The target is a response regulatory domain-containing protein from Bacteroidota. The binding site lies along a helix, with an adjoining strand at its edge.

Target sequence: MVLIDDDSLTNIINKRIIQMVNTTIEVVVFTDIEAAEIFLKTADQSGDYLILLDVNFPFSSGWEFLENYQQFHIQSKVIVLSSSIDTYDRDKARKYSMVVDYITKPLSLEMVKEMLYA

Starting binder, a nanobody: QVQLVESGGGLAKPGGSLRLSCVATGTLFRYHFMGWYRQAPGKDRELVAEILSPDYIIYADSVKGRFTISRDDAKNAVYLQMSDLKSEDTAVYYCNIRDYDDDDPPLSSIDYWGQGTRVTVSS

The two are predicted to dock like this:
């Protein structure tokens, strides 16, 4: 799984929750969208990742990642994480074909089990 | 270099109580889990409890409601209050710190382990 969120505490908590569900899952964390893009352009050859994306970054938008995703041959599915229940952001996320879900933070064990095993 | 010093293990009767303590020496990053694992003879090491903050505590199902984890950041210490002890709680208990480097990605971690303290619960 790939976590893209600028908040280190959120990433630590989410990584731990994912690993509690399945300790064999590799969790790669990026606090910077550009670094995540560089990694995924080379590592995502067959869509074997699940990308958890926070769209709220202080100096850029996670929406920029979704725009760049469509221009590149990244194949993995995206789940948008947000602290907001705003229907505007949910509707905006729906326009991107790679986005398969929109989830309000924080993650729960039940949410992660549904992502991995549903 | 981080070292962990455990104490408080020993012999207890069923229904009894013990308090485990672990003190870290050395420098830790801002974010680190502190916790306890246990290993019974012939079994794999398993998580008992871990704490990141008062709002983020994890317990194994087998100890919920009986054990309480806490931490004292001023002392770099983590504690496990064990109550209503059962024979199945017999194990070597290991202190663990998972220390996160929260600088620029990727997020990496280092695990520190204590030497273990034996807890025996016998009827």

Residues are numbered sequentially along each chain, without an antibody numbering scheme. The target's helix presents hydrophobic L9, I12, I13, I17 and M20, polar S8 and N11, and positively charged K15 and R16. The strand contributes V27, V28 and V29.

All structures and effects described here are computed, not measured by experiment. Each variant is built on and compared with the current lead, the best design so far. Edits always refer to binder residues.

## Variant 1: L52F/Y56H/P105G

In the binder's CDR2 loop, L52 rests on target I13, and Y56 on I13 and I17. In CDR3, P105 meets target F30. The L52F/Y56H/P105G variant is predicted to lose affinity. It has no reliable docked structure, so the cause is uncertain. Histidine may be too polar for the isoleucines, or glycine may loosen the loop.

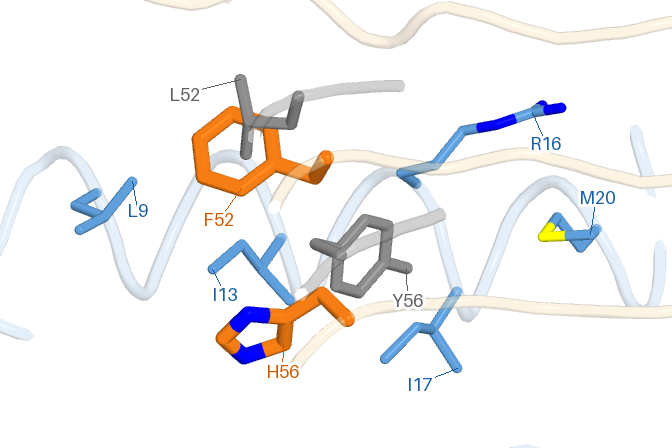
L52F and Y56H near target L9, I13, R16, I17 and M20, with old side chains gray, new ones orange and target residues blue. Dashes in these pictures mark polar contacts in a single prediction; the text goes by what most predictions agree on, which may be fewer bonds.

## Variant 2: L52Y/I58V

Both edits fall in CDR2, where L52 touches target I13 and I58 touches M20. In the presence of L52Y/I58V, predicted binding appears diminished. The complex cannot be modelled with confidence. Tyrosine's hydroxyl may sit poorly on a hydrophobic surface, though the two edits cannot be separated.

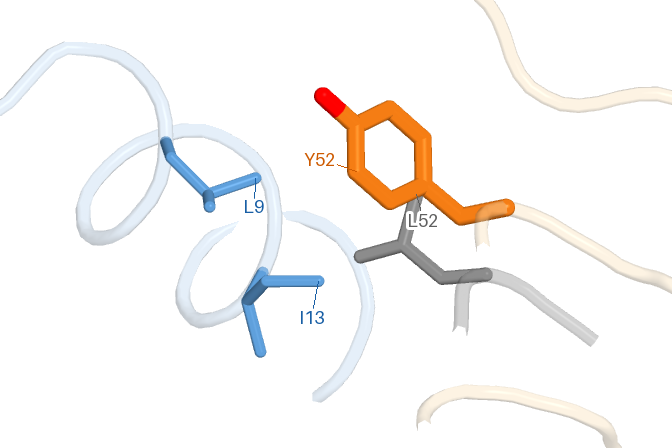
L52Y beside target L9 and I13.

## Variant 3: I58T/Y100P

I58 covers target M20, while Y100 in CDR3 lies against I12. For the I58T/Y100P variant, we'd expect binding to be much weaker than the current lead's. No trustworthy pose emerges. Threonine brings a polar group to a nonpolar contact, and proline restricts the backbone, so either could be responsible.

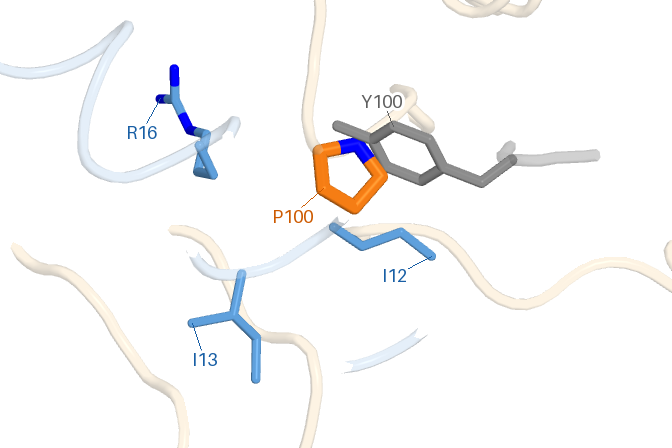
Y100P laid onto the earlier design's pose, with target I12, I13 and R16.

## Variant 4: E50Q/I58V

E50 in CDR2 lies against target R16 and forms a salt bridge with it, while I58 contacts M20. The binder is altered by E50Q/I58V, and its modelled grip is greatly loosened. Its placement is unresolved, but glutamine keeps glutamate's approximate shape without its charge. Losing the salt bridge is therefore a plausible cause.

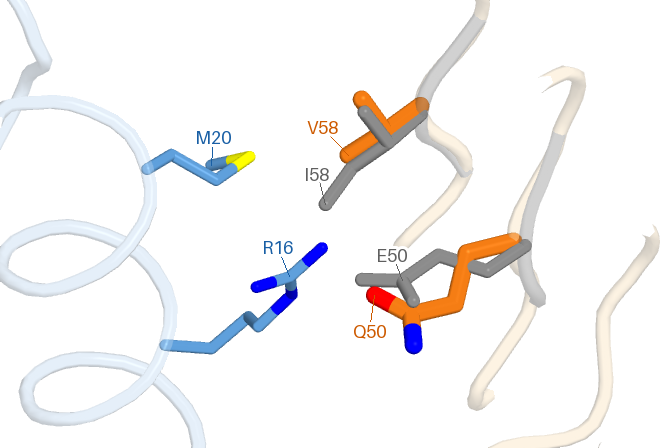
E50Q and I58V laid onto the earlier design's pose, with target R16 and M20.

## Variant 5: Y56I/L107F

Y56 spans target I13 and I17, and L107 in CDR3 nestles among N11, I12 and V29. Put simply, Y56I/L107F is predicted to leave this binder sticking about as tightly as before.

I56 reaches only I13. The larger F107 keeps leucine's partners, adds S8 and T31, and has a backbone hydrogen bond to K15. Elsewhere, binder P106 also bonds to K15 and R98 settles against R16, but F33 loses its packing with I12, and E50 with R16. Gains and losses may cancel. The starting design remains the current lead.

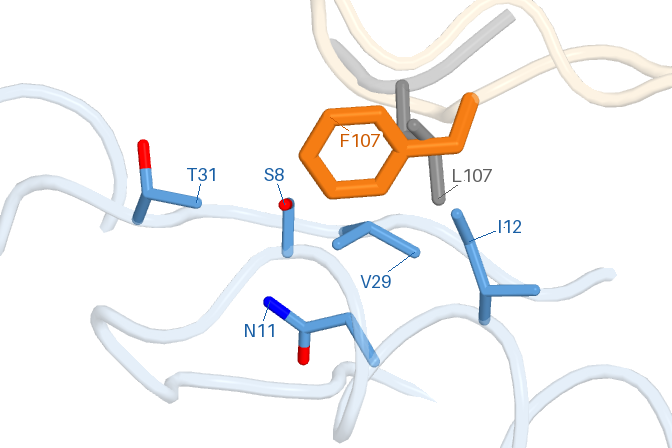
L107F among target S8, N11, I12, V29 and T31.

## Variant 6: Y31P/F33L/Y56Q

In CDR1, Y31 covers target L9 and I12, and F33 touches I12 and R16. Y56 contacts I13 and I17. The Y31P/F33L/Y56Q variant is predicted to lose a great deal of affinity. No dependable structure is available. Removing three aromatic rings probably strips away much of the surface that fits the helix, though each edit's share is unknown.

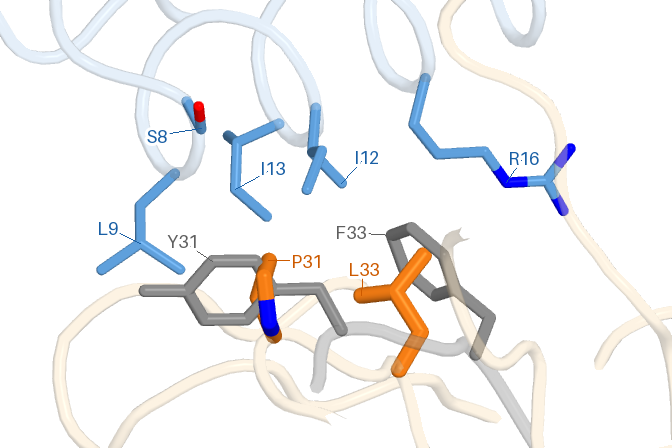
Y31P and F33L with target S8, L9, I12, I13 and R16.

## Variant 7: F33W/P106M

F33 sits against target I12 and R16, whereas P106 in CDR3 only grazes V29. In the presence of F33W/P106M, computed binding appears sharply diminished. The model finds no convincing arrangement. Tryptophan may be too bulky for the space phenylalanine fills, or methionine may suit this part of the loop poorly.

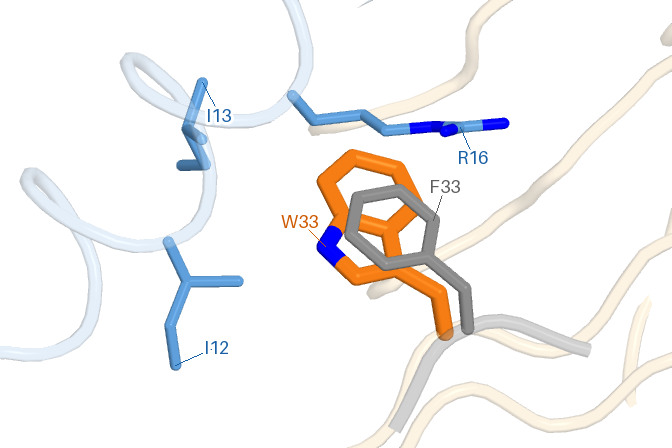
F33W near target I12, I13 and R16.

## Variant 8: L52M/Y100G

L52 and Y100 contact neighbouring target residues, I13 and I12 respectively. For the L52M/Y100G variant, we'd expect weaker binding than the current lead's. The docking is again uncertain. Methionine remains hydrophobic, but glycine offers no side chain to cover I12 and makes CDR3 more flexible, so it is the likelier suspect.

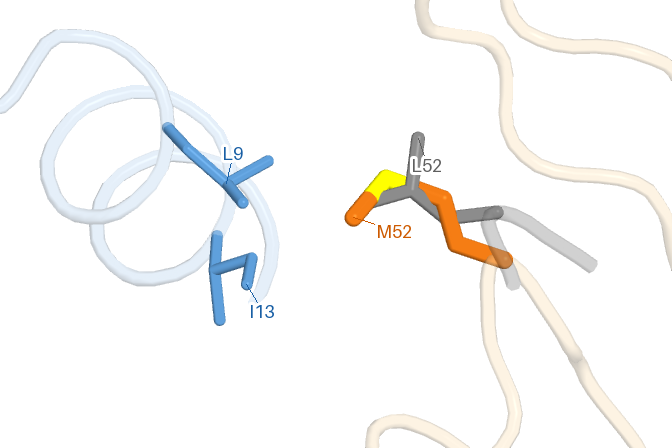
L52M beside target L9 and I13.

## Variant 9: F33L/E50L/Y100S

F33 and E50 both engage target R16, the latter through a salt bridge, while F33 and Y100 share I12. With F33L/E50L/Y100S, the binder's predicted grip is severely loosened. There is no reliable pose to inspect. The edits remove R16's charge partner and shrink both side chains over I12, which could weaken two neighbouring contact points at once.

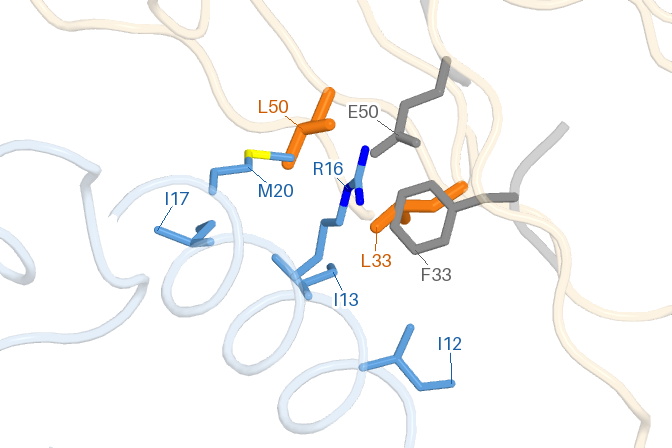
F33L and E50L with target I12, I13, R16, I17 and M20.

## Variant 10: R98K/D102E

In CDR3, R98 holds a positive charge close to the equally positive target R16, and D102 touches S8. Put simply, R98K/D102E makes this binder stick more tightly in the prediction.

K98 only brushes R16, which may ease repulsion. E102, one carbon longer than aspartate, keeps the S8 contact and adds a hydrogen bond to it. Binder P106 also gains target F30, while L107 loses N11. Either edit could account for the benefit. Both are carried forward in the new current lead.

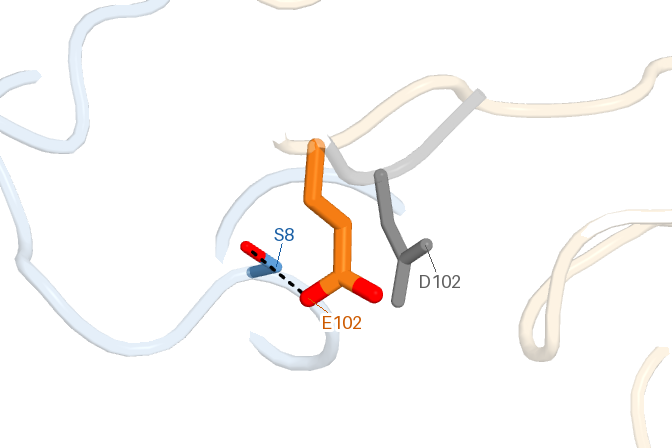
D102E next to target S8.

## Variant 11: Y56M/I58V/P105M

In the current lead, Y56 touches target I13, I58 touches M20, and P105 skims F30 and A35. The Y56M/I58V/P105M variant is predicted to keep roughly the same affinity.

M56 and V58 preserve their predecessors' contacts, and M105 lies more fully against F30, T31 and A35. That extra surface brings no clear net gain, so the edits are not kept. Valine's tolerance here suggests that I58V was not the main problem in variants 2 and 4.

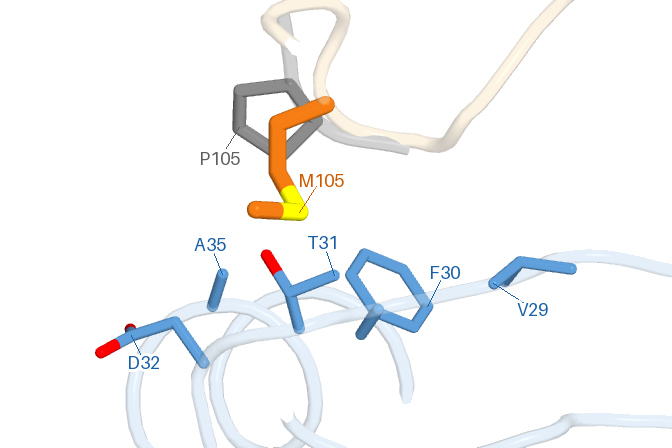
P105M with target V29, F30, T31, D32 and A35.

## Variant 12: K98W/L107I

K98 is in marginal contact with target R16. L107 rests on I12 and V29, and its backbone hydrogen-bonds to that of V29. In the presence of K98W/L107I, modelled binding appears diminished.

The binder shifts position. W98 meets K15, R16 and Q19, hydrogen-bonding to Q19. I107 still touches V29 and gains a backbone bond to K15, but loses I12 and the bond to V29. New contacts form at binder F33, L47 and N96, while E50, E102 and P106 each lose a packing contact. The bulky tryptophan or the branching of isoleucine may force a poorer overall fit.

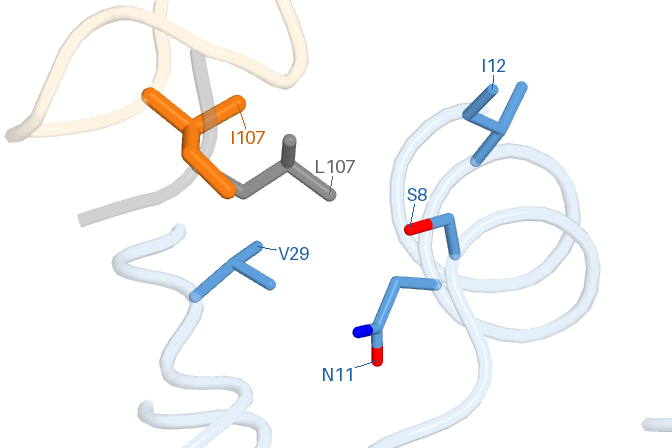
L107I among target S8, N11, I12 and V29.

## Variant 13: F33S/L52E

F33 contacts target I12 and R16, and L52 contacts I13. For the F33S/L52E variant, we'd expect binding to be far weaker than the current lead's. No credible complex is obtained. Serine removes a broad nonpolar surface, and glutamate brings a charge that is costly to bury against isoleucine. Both probably clash with the character of this helix face.

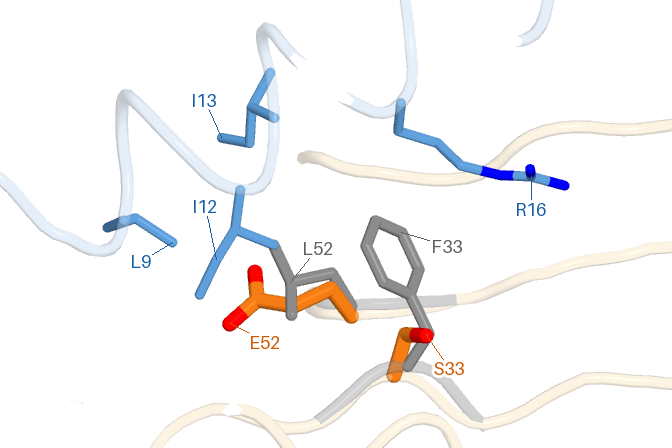
F33S and L52E laid onto the earlier design's pose, with target L9, I12, I13 and R16.

## Variant 14: Y100V/P106N

Y100 lies on target I12, and P106 now rests on V28 and F30. The binder is altered by Y100V/P106N, and its predicted grip is tightened.

V100 keeps the I12 contact, suggesting that a compact hydrophobic side chain suffices. N106 trades proline's packing for a backbone hydrogen bond to K15, and binder L107 regains N11. However, K98 moves back against the like-charged R16, E50 stops packing with R16, and E102 loses S8 altogether. A better-seated CDR3 may outweigh these costs, but the contacts do not settle it. This variant becomes the current lead.

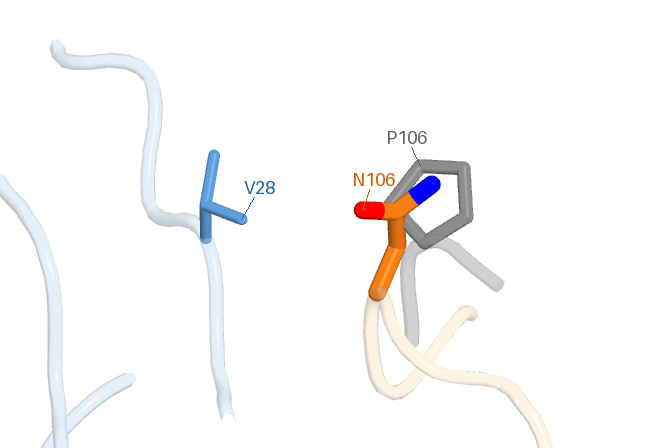
P106N near target V28, with the old binder laid onto the new pose.

## Variant 15: L52F/D55S/S108D

L52 now touches target L9 and I13. D55 in CDR2 has no consistent partner, and S108 in CDR3 just reaches K15. Put simply, L52F/D55S/S108D is expected to make this binder stick more tightly.

D108 forms a salt bridge with K15, and binder N106 gains hydrogen bonds to the backbone of V27 and V29. F52 covers the same residues as leucine, while S55 still has no lasting contact. The new charge pair is an attractive explanation, although no variant isolates it. Phenylalanine is evidently acceptable at 52 in this setting, so variant 1 may have suffered from its other edits. All three edits join the current lead.

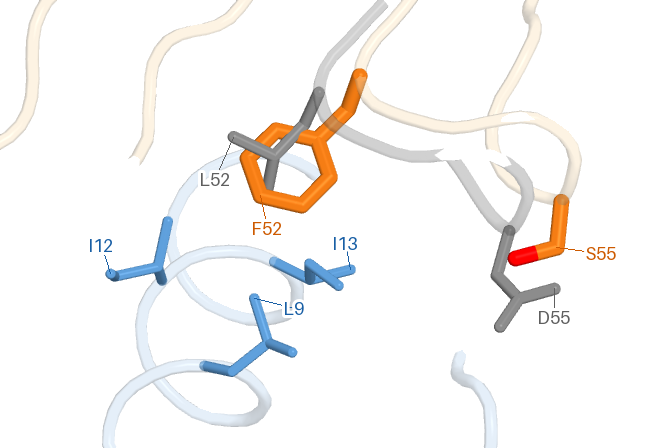
L52F and D55S with target L9, I12 and I13.

## Variant 16: H32N/Y56F

H32 in CDR1 makes no persistent target contact, while Y56 lies across I13 and I17. The H32N/Y56F variant is predicted to keep about the same affinity. N32 likewise stays out of contact, and F56 retains both isoleucines and adds M20. Tyrosine's hydroxyl seems dispensable, but the current lead is unchanged.

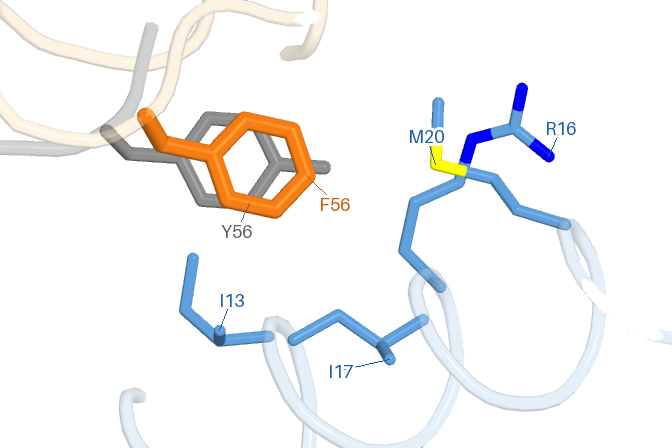
Y56F with target I13, R16, I17 and M20.

## What the predictions favor

The best design is variant 15, which carries L52F/D55S/R98K/Y100V/D102E/P106N/S108D. Its predicted binding is far better than the starting design's, although confidence in the modelled interface is only moderate.

Final sequence: QVQLVESGGGLAKPGGSLRLSCVATGTLFRYHFMGWYRQAPGKDRELVAEIFSPSYIIYADSVKGRFTISRDDAKNAVYLQMSDLKSEDTAVYYCNIKDVDEDDPNLDSIDYWGQGTRVTVSS

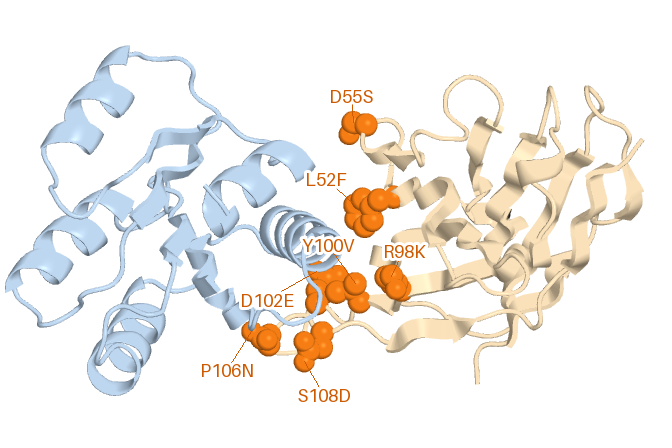
The final complex, with the target pale blue, the binder pale orange and side chains that differ from the start as orange spheres.

The predictions favor nonpolar cover along the target's helix. Binder Y31 and F52 share L9, F52 and Y56 cover I13, and Y56 reaches I17. Y31, F33, V100 and L107 surround I12, while I58 and framework L47 meet M20. Position 56 appears to accept several hydrophobic side chains, and valine can serve at 58 and 100. Position 33 looks stricter, since every variant replacing its phenylalanine fares much worse, though always alongside other edits.

The target's positive charges appear to want acidic partners: binder E50 for R16, which also hydrogen-bonds to framework Y37, and D108 for K15. K98 remains near R16, so that repulsion is not fully resolved. At the strand, the models favor a polar N106 that bonds to the target's backbone, beside a hydrophobic L107 on V29.

The changes to avoid, judging from these combined edits, are neutralizing E50, resizing F33, putting polar or charged groups at 52, 56 or 58, and placing glycine, proline or serine at 100. Extra contacts alone do not promise stronger predicted binding, especially when they displace existing ones.